Editing a minibinder against a Saccharomonospora DUF1902 protein

The surface covered by this 90-residue minibinder lay across the loops and strands of a DUF1902 domain-containing protein from Saccharomonospora. It mixed several aspartates and an arginine with nonpolar side chains, including two tryptophans and a phenylalanine. The binder met it with helices 1 and 4.

Target sequence: MTQQIELMLRFDWGAGPFWVSVDQSISDDYSVEDITEVIAVSEVLLAEIAAWNQRYQQTFDHADPASSGIADPEKQKQWVDEGLQLARRLKYEVGPAVQVTYVPLGGQESIISA

Starting binder: MSKEEKRILRKLDRLLMHLARLGDEEAYRIAMRAKRALMAGDIDYEELLAFLREKEARKDERYSPEYIFTLKELREAVEEIIEEEERERQ

Backbone model:
């Protein structure tokens, strides 16, 4: 049986970074550890996505949540751009049957072309 | 807890993090009350839906796309569970 699988790479606090929708359902988020239950991804790419995600997740300030994030705009842009490159590698690995979308933090989503 | 309830719980936890970042204390208290009610099996989904729709309708440049997306997904998940409960009554 062939399902329509949509995979999104996206940052959100305490969630993701993988978001999966099957047959246009409401998406569910998956950690780097859990995503292989639904989609095959190499361990090398998973480790890089995990490190990328953790670098931003660790900026959450529980004592002052409003201050969370990467304060330097150039460093934040660099981090966002790194996510795009990871999404392109993800699309290469998962193939044409899985739609991959990258959603830059604070920005608009874009579908990653095969 | 059902699959649908677990999905709502995860999305509520994300919403709480966003509301904390925004400093919206009243909304935070309302969302936290909904979370406690969900865990107790005593949640009023119609009341939660109305709250989410009210928040979704507001416009504010401080609202990140991530916050807006969380509201949308949570509203949709709540709508699904309300529809499912309606079908079970028939």
């Amino acid at each position: 049986m062939t399902q329509q699988i949509e995979l999104m790479l996206r940052f959100d606090w305490g969630a993701g970074p993988f978001w999966v929708s099957v047959d246009q359902s409401i998406s569910d988020d998956y950690s780097v550890e859990d995503i292989t239950e639904v989609i095959a991804v190499s361990e090398v790419l998973l480790a890089e996505i995990a490190a990328w995600n953790q670098r931003y997740q660790q900026t959450f300030d529980h004592a002052d949540p409003a201050s969370s994030g990467i304060a330097d705009p150039e460093k934040q842009k660099q981090w966002v751009d790194e996510g795009l490159q990871l999404a392109r590698r993800l699309k290469y690995e998962v193939g044409p049957a899985v739609q991959v979308t990258y959603v830059p933090l604070g920005g608009q989503e874009s579908i990653i072309s095969a | 807890m059902s699959k649908e309830e677990k999905r709502i719980l995860r999305k509520l936890d994300r919403l709480l993090m966003h509301l904390a970042r925004l400093g919206d204390e009243e909304a935070y208290r309302i969302a936290m009350r909904a979370k406690r009610a969900l865990m107790a099996g005593d949640i009023d989904y119609e009341e939660l839906l109305a709250f989410l729709r009210e928040k979704e309708a507001r416009k504010d440049e401080r609202y990140s796309p991530e916050y807006i997306f969380t509201l949308k997904e949570l509203r949709e998940a709540v709508e699904e569970i309300i529809e499912e409960e309606e079908r079970e009554r028939q």

All structures and binding outcomes here were computed, with no experiment behind them. Each candidate carried two edits to the parent, meaning the best binder up to that point.

1. The first candidate combined M17L and E66N. Binder Met17 had rested against target Trp13 and Phe60, while binder Glu66 had touched target Leu105 and hydrogen-bonded to the Gly106 backbone. Predicted binding was essentially unaffected, and the parent stayed. Leucine kept both aromatic partners. Asparagine turned to target Arg10, Phe11 and Asp12, and binder Pro65 lost target Gly106, so one set of contacts may have substituted for another.

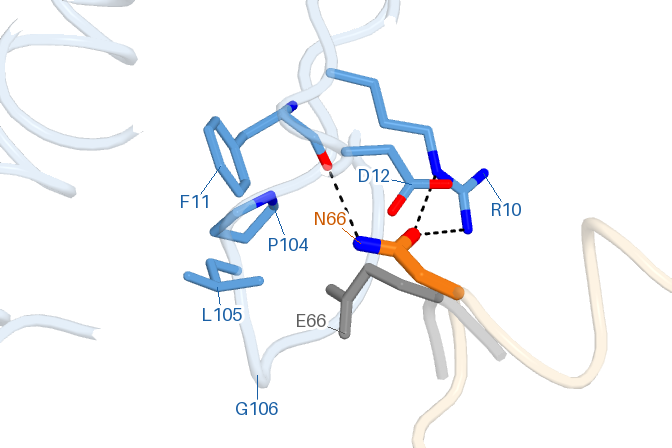
E66N is shown with the old side chain gray, the new one orange, and target residues including Arg10, Phe11, Leu105 and Gly106 blue. Here and below, any dashes link polar atoms that lie close in one sampled model; the description keeps to bonds found in a majority of the models.

2. H18Q came with Y63D. Binder His18 had both leaned on and hydrogen-bonded to target Asp12, whereas binder Tyr63, in a loop, had no steady target contact. This candidate was predicted to underperform the parent badly. Glutamine kept the hydrogen bond but lost the packing. The ring may have mattered, or the loop edit may have disturbed the binder itself.

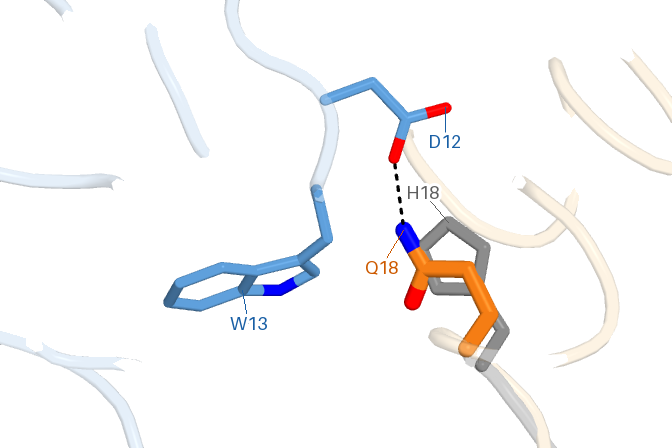
H18Q is shown beside target Asp12 and Trp13.

3. M17F and F69I changed the methionine on target Trp13 and Phe60 and the helix 4 phenylalanine on target Arg10 and Trp19. Modelled engagement waned. The new phenylalanine also reached target Gly14, and binder Glu73 gained a salt bridge to target Arg10, but isoleucine only grazed that arginine and left Trp19. Either edit could have been responsible.

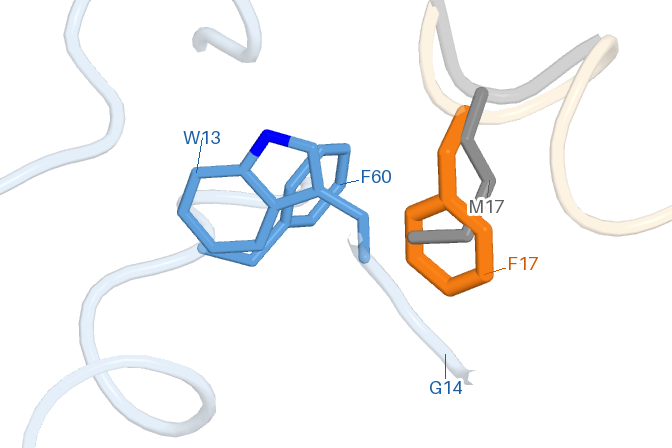
M17F is shown with target Trp13, Gly14 and Phe60.

4. A50E altered a helix 3 position with no steady target contact, and F69R replaced the ring lying against target Arg10 and Trp19. Predicted binding strength seemed level with the parent, which was retained. The new arginine lost Trp19 and lay against target Arg10 despite their like charges. Binder Glu73 traded target Ser27 for a salt bridge to that same Arg10, perhaps offsetting the repulsion.

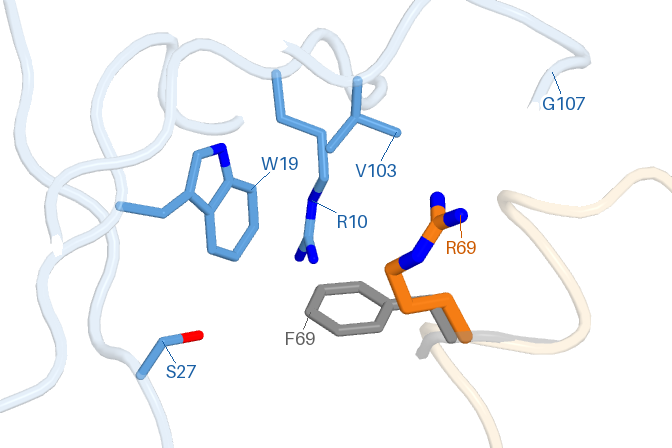
F69R is shown near target Arg10, Trp19 and Ser27.

5. I43V changed a loop residue without a steady target partner, and E73N changed a helix 4 glutamate that had hydrogen-bonded to target Ser27. The result was predicted to be a superior binder and became the parent. Asparagine bonded to the Ser27 backbone. Binder Lys11 gained a salt bridge to target Asp28 and binder His18 reached target Trp13, while binder Arg14 lost its bridge to target Asp12. A shorter, neutral side chain plausibly suited this acidic neighborhood, though neither edit was tested alone.

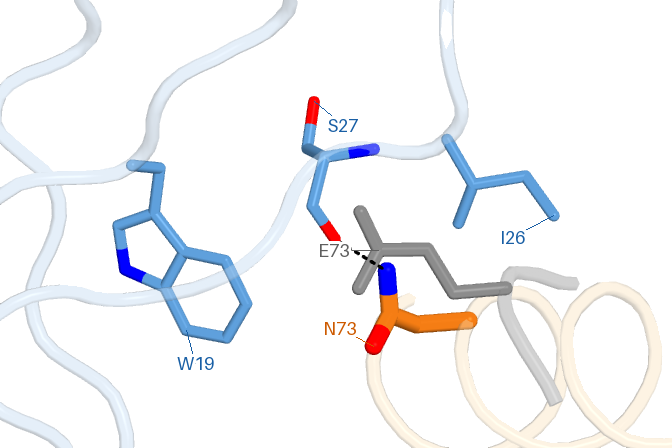
E73N is shown with target Trp19, Ile26 and Ser27.

6. M17F was paired with E76Q. The methionine had contacted target Trp13 and Phe60, and the helix 4 glutamate had lain against target Ile26. Predicted binding was diminished. Both replacements kept those partners, but binder His18 lost target Trp13, hinting that the rigid ring fitted differently from methionine.

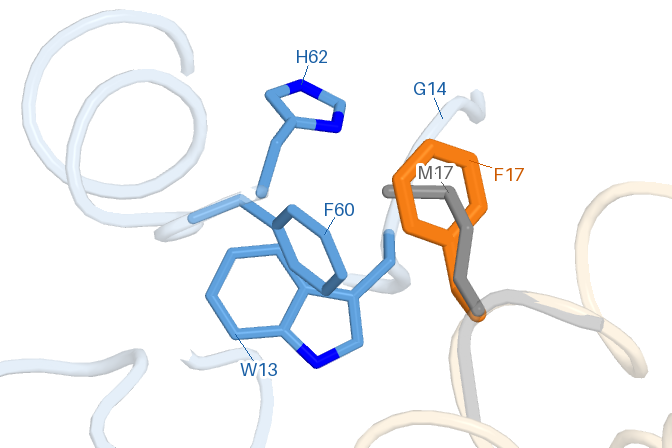
M17F is shown among target Trp13, Gly14, Phe60 and His62.

7. M17F, at the same aromatic patch, was next combined with L74A, at a helix 4 leucine with no steady target contact. This binder underperformed the parent in the prediction. Phenylalanine added target Gly14 and binder Arg7 added target Ile26, but binder His18 again lost target Trp13. Three setbacks with different companion edits suggested that M17F was the common cause.

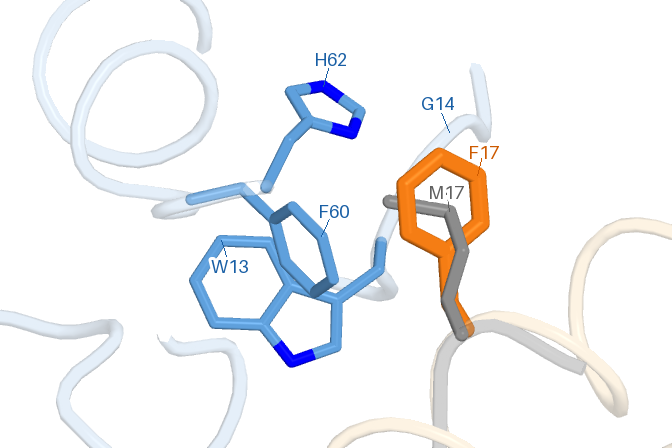
M17F is shown facing target Trp13, Gly14, Phe60 and His62.

8. F69Y and E76R changed helix 4 residues that had touched target Arg10 and Trp19, and target Ile26, respectively. Computed engagement fell sharply. Both new side chains kept those partners, while binder His18 lost target Trp13 and binder Arg21 lost its hydrogen bond to the target Ser68 backbone. These modest changes did not readily explain so large a drop.

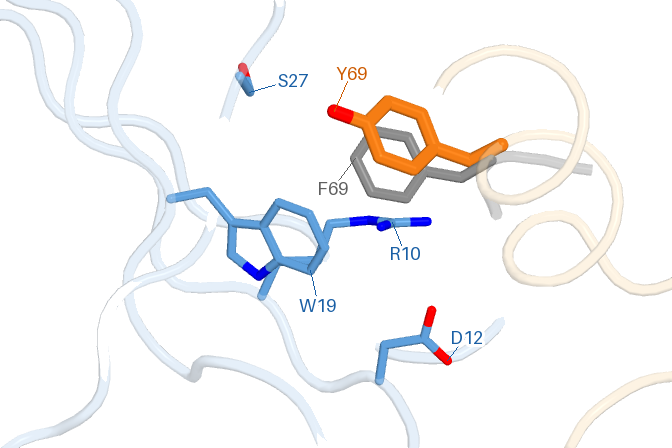
F69Y is shown with target Arg10, Asp12, Trp19 and Ser27.

9. M17R and F69Q put polar side chains where methionine had met target Trp13 and Phe60 and phenylalanine had met target Arg10 and Trp19. Predicted binding strength seemed far lower than the parent's. Arginine still lay on the aromatic patch, but glutamine left both old partners for the target Ser27 backbone. New salt bridges from helix 1 apparently could not make up for the lost nonpolar character.

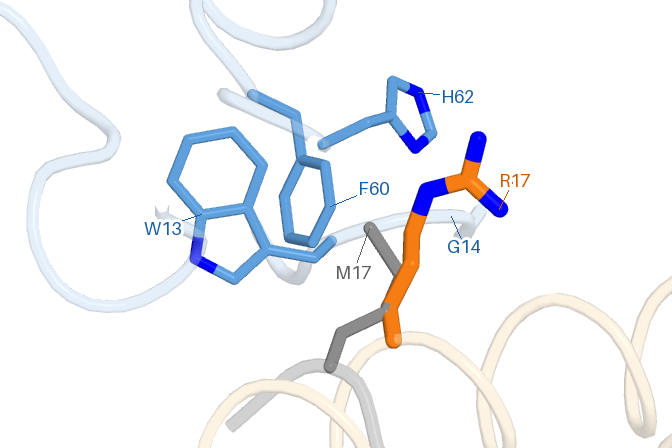
M17R is shown beside target Trp13, Gly14, Phe60 and His62.

10. R14D and A20P both fell in helix 1, where the arginine had touched target Ala15 and formed a salt bridge with Asp29, and the alanine had touched target Pro65. The candidate was predicted to be a far inferior binder. No reliable bound arrangement emerged. An aspartate facing an acidic surface and a proline within a helix were both plausible causes.

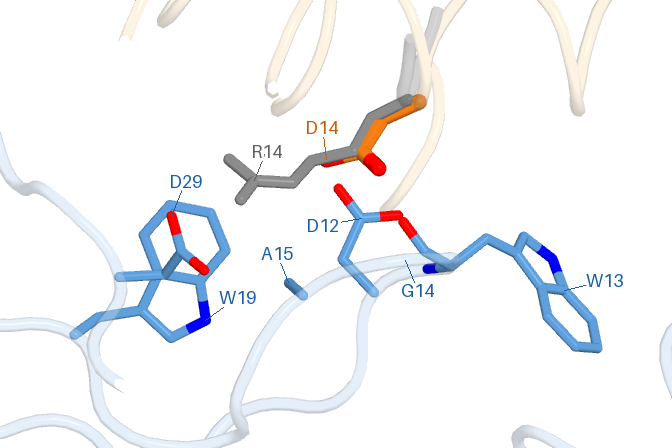
R14D is shown with the variant laid onto the parent's pose, near target Asp12, Ala15, Trp19 and Asp29.

11. M17I and F69V placed beta-branched residues at the sites touching target Trp13 and Phe60, and target Arg10 and Trp19. Predicted binding was greatly diminished. Isoleucine kept both aromatic partners, but valine only brushed target Arg10, and binder Asn73 lost its bond to target Ser27. Valine was probably too short, though isoleucine may have contributed.

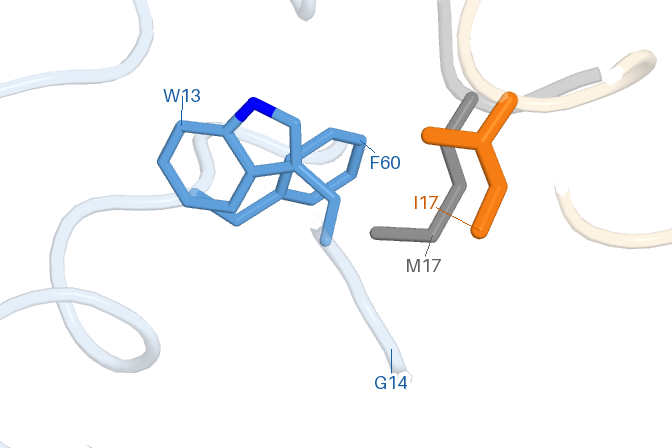
M17I is shown with target Trp13, Gly14 and Phe60.

12. R21W accompanied T70K. Binder Arg21 had lain across target Trp13, Phe60 and Pro65 and bonded to the Ser68 backbone, and binder Thr70 had hydrogen-bonded to target Asp12. The candidate was computed to fall far short of the parent. Tryptophan touched only target Pro65 and Ala66, and binder His18 and Ala20 lost their contacts. Lysine formed a salt bridge with target Asp12, apparently too little compensation for the disruption along helix 1.

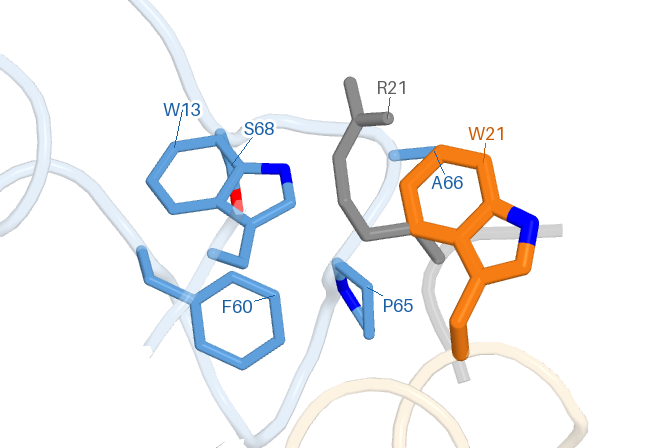
R21W is shown among target Trp13, Phe60, Pro65, Ala66 and Ser68.

13. E66R and F69L replaced the glutamate on target Leu105 and Gly106 and the phenylalanine on target Arg10 and Trp19. Modelled engagement waned severely. The new arginine moved to target Arg10, Phe11 and Asp12, while leucine kept only target Trp19. Repulsion from target Arg10 may have hurt, with no binder Glu73 to offset it as in candidate 4.

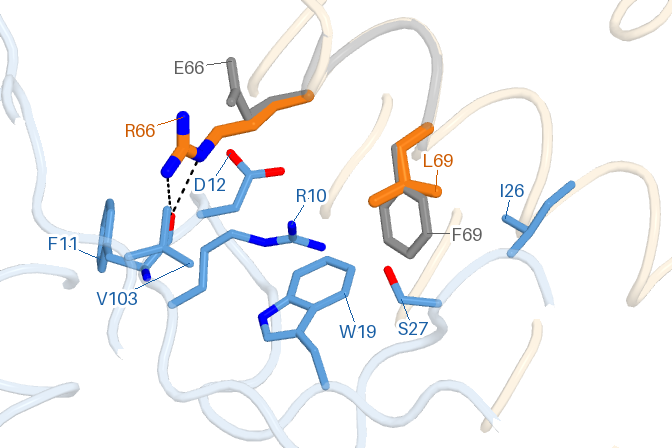
E66R and F69L are shown with the old binder laid onto the new pose, near target Arg10, Phe11, Asp12 and Trp19.

14. K6L and D13E changed two helix 1 residues, neither in steady contact with the target. With these installed, the candidate was predicted to be a superior binder, and it became the parent. Neither new residue made a steady contact, so the interface offered no explanation. Leucine and glutamate both favor helices and might have steadied this one.

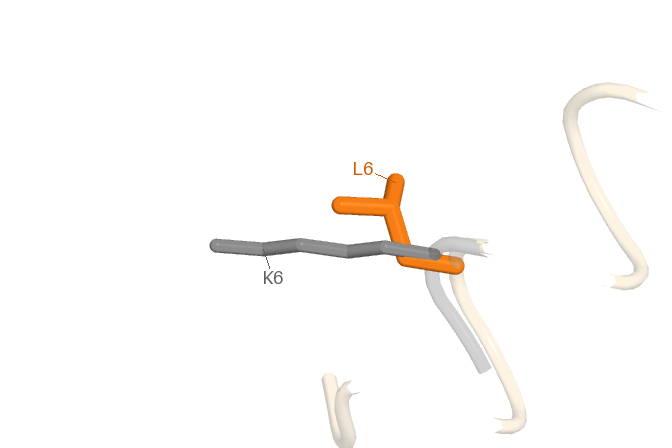
K6L is shown with no target residue close enough to be drawn.

15. R7Q and T70D replaced an arginine salt-bridged to target Asp28 and a threonine hydrogen-bonded to target Asp12. Predicted binding was greatly reduced. Glutamine managed only a hydrogen bond to target Asp28, and the new aspartate sat close to target Asp12. Lost attraction and added repulsion could both have counted.

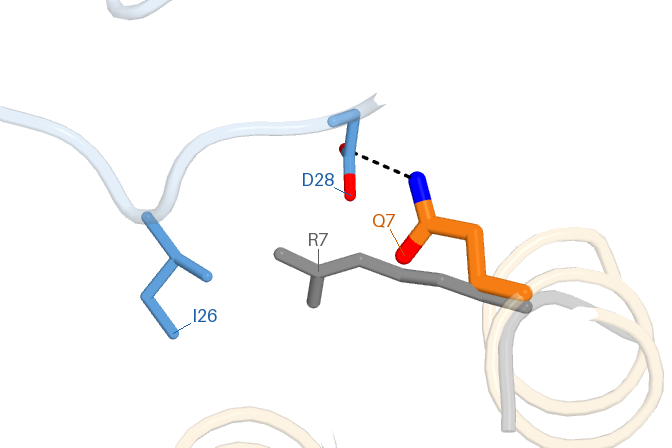
R7Q is shown beside target Ile26 and Asp28.

16. R7H and N73M replaced the arginine paired with target Asp28 and the asparagine bonded to the target Ser27 backbone. This binder was predicted to trail the parent by a wide margin. Histidine scarcely reached target Asp28, methionine settled against target Trp19, and binder Glu80 lost target Ile26. The added nonpolar contact probably could not replace the polar ones.

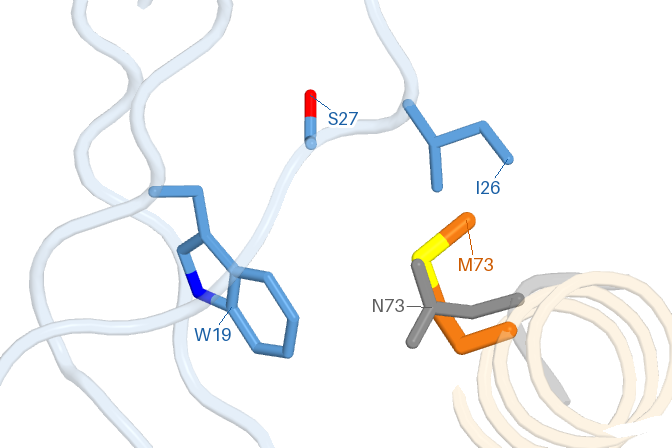
N73M is shown with target Trp19, Ile26 and Ser27.

The best design was candidate 14, carrying K6L, D13E, I43V and E73N. Its interface was modelled with confidence, and its predicted binding was far better than the starting binder's.

Final binder: MSKEELRILRKLERLLMHLARLGDEEAYRIAMRAKRALMAGDVDYEELLAFLREKEARKDERYSPEYIFTLKNLREAVEEIIEEEERERQ

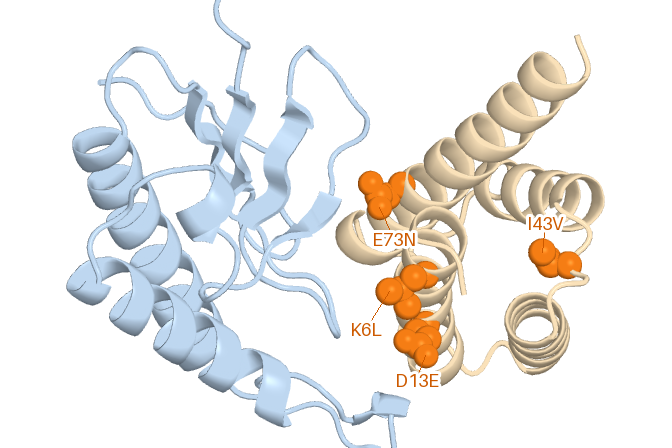
The whole final complex is shown with the target pale blue, the binder pale orange, and side chains that differ from the start as orange spheres.

On helix 1, the predictions favored positive side chains at binder positions 7, 11 and 14, facing target Asp28 and Asp29. They also favored binder His18 at target Asp12, and binder Met17 and Arg21 across target Trp13 and Phe60. Leucine appeared tolerable at position 17, whereas every candidate with phenylalanine there lost ground.

On helix 4, they favored small, neutral hydrogen-bonding residues: binder Thr70 for target Asp12 and binder Asn73 for the target Ser27 backbone. Binder Phe69 was the safest partner for target Arg10 and Trp19, although arginine was tolerated there alongside binder Glu73. The paired edits left individual blame uncertain, but the predictions argued against acidic residues facing the target's aspartates, proline within helix 1, and giving up binder Arg7 or Arg21. Three of the four retained edits made no steady target contact, so positions outside the interface also deserved attention.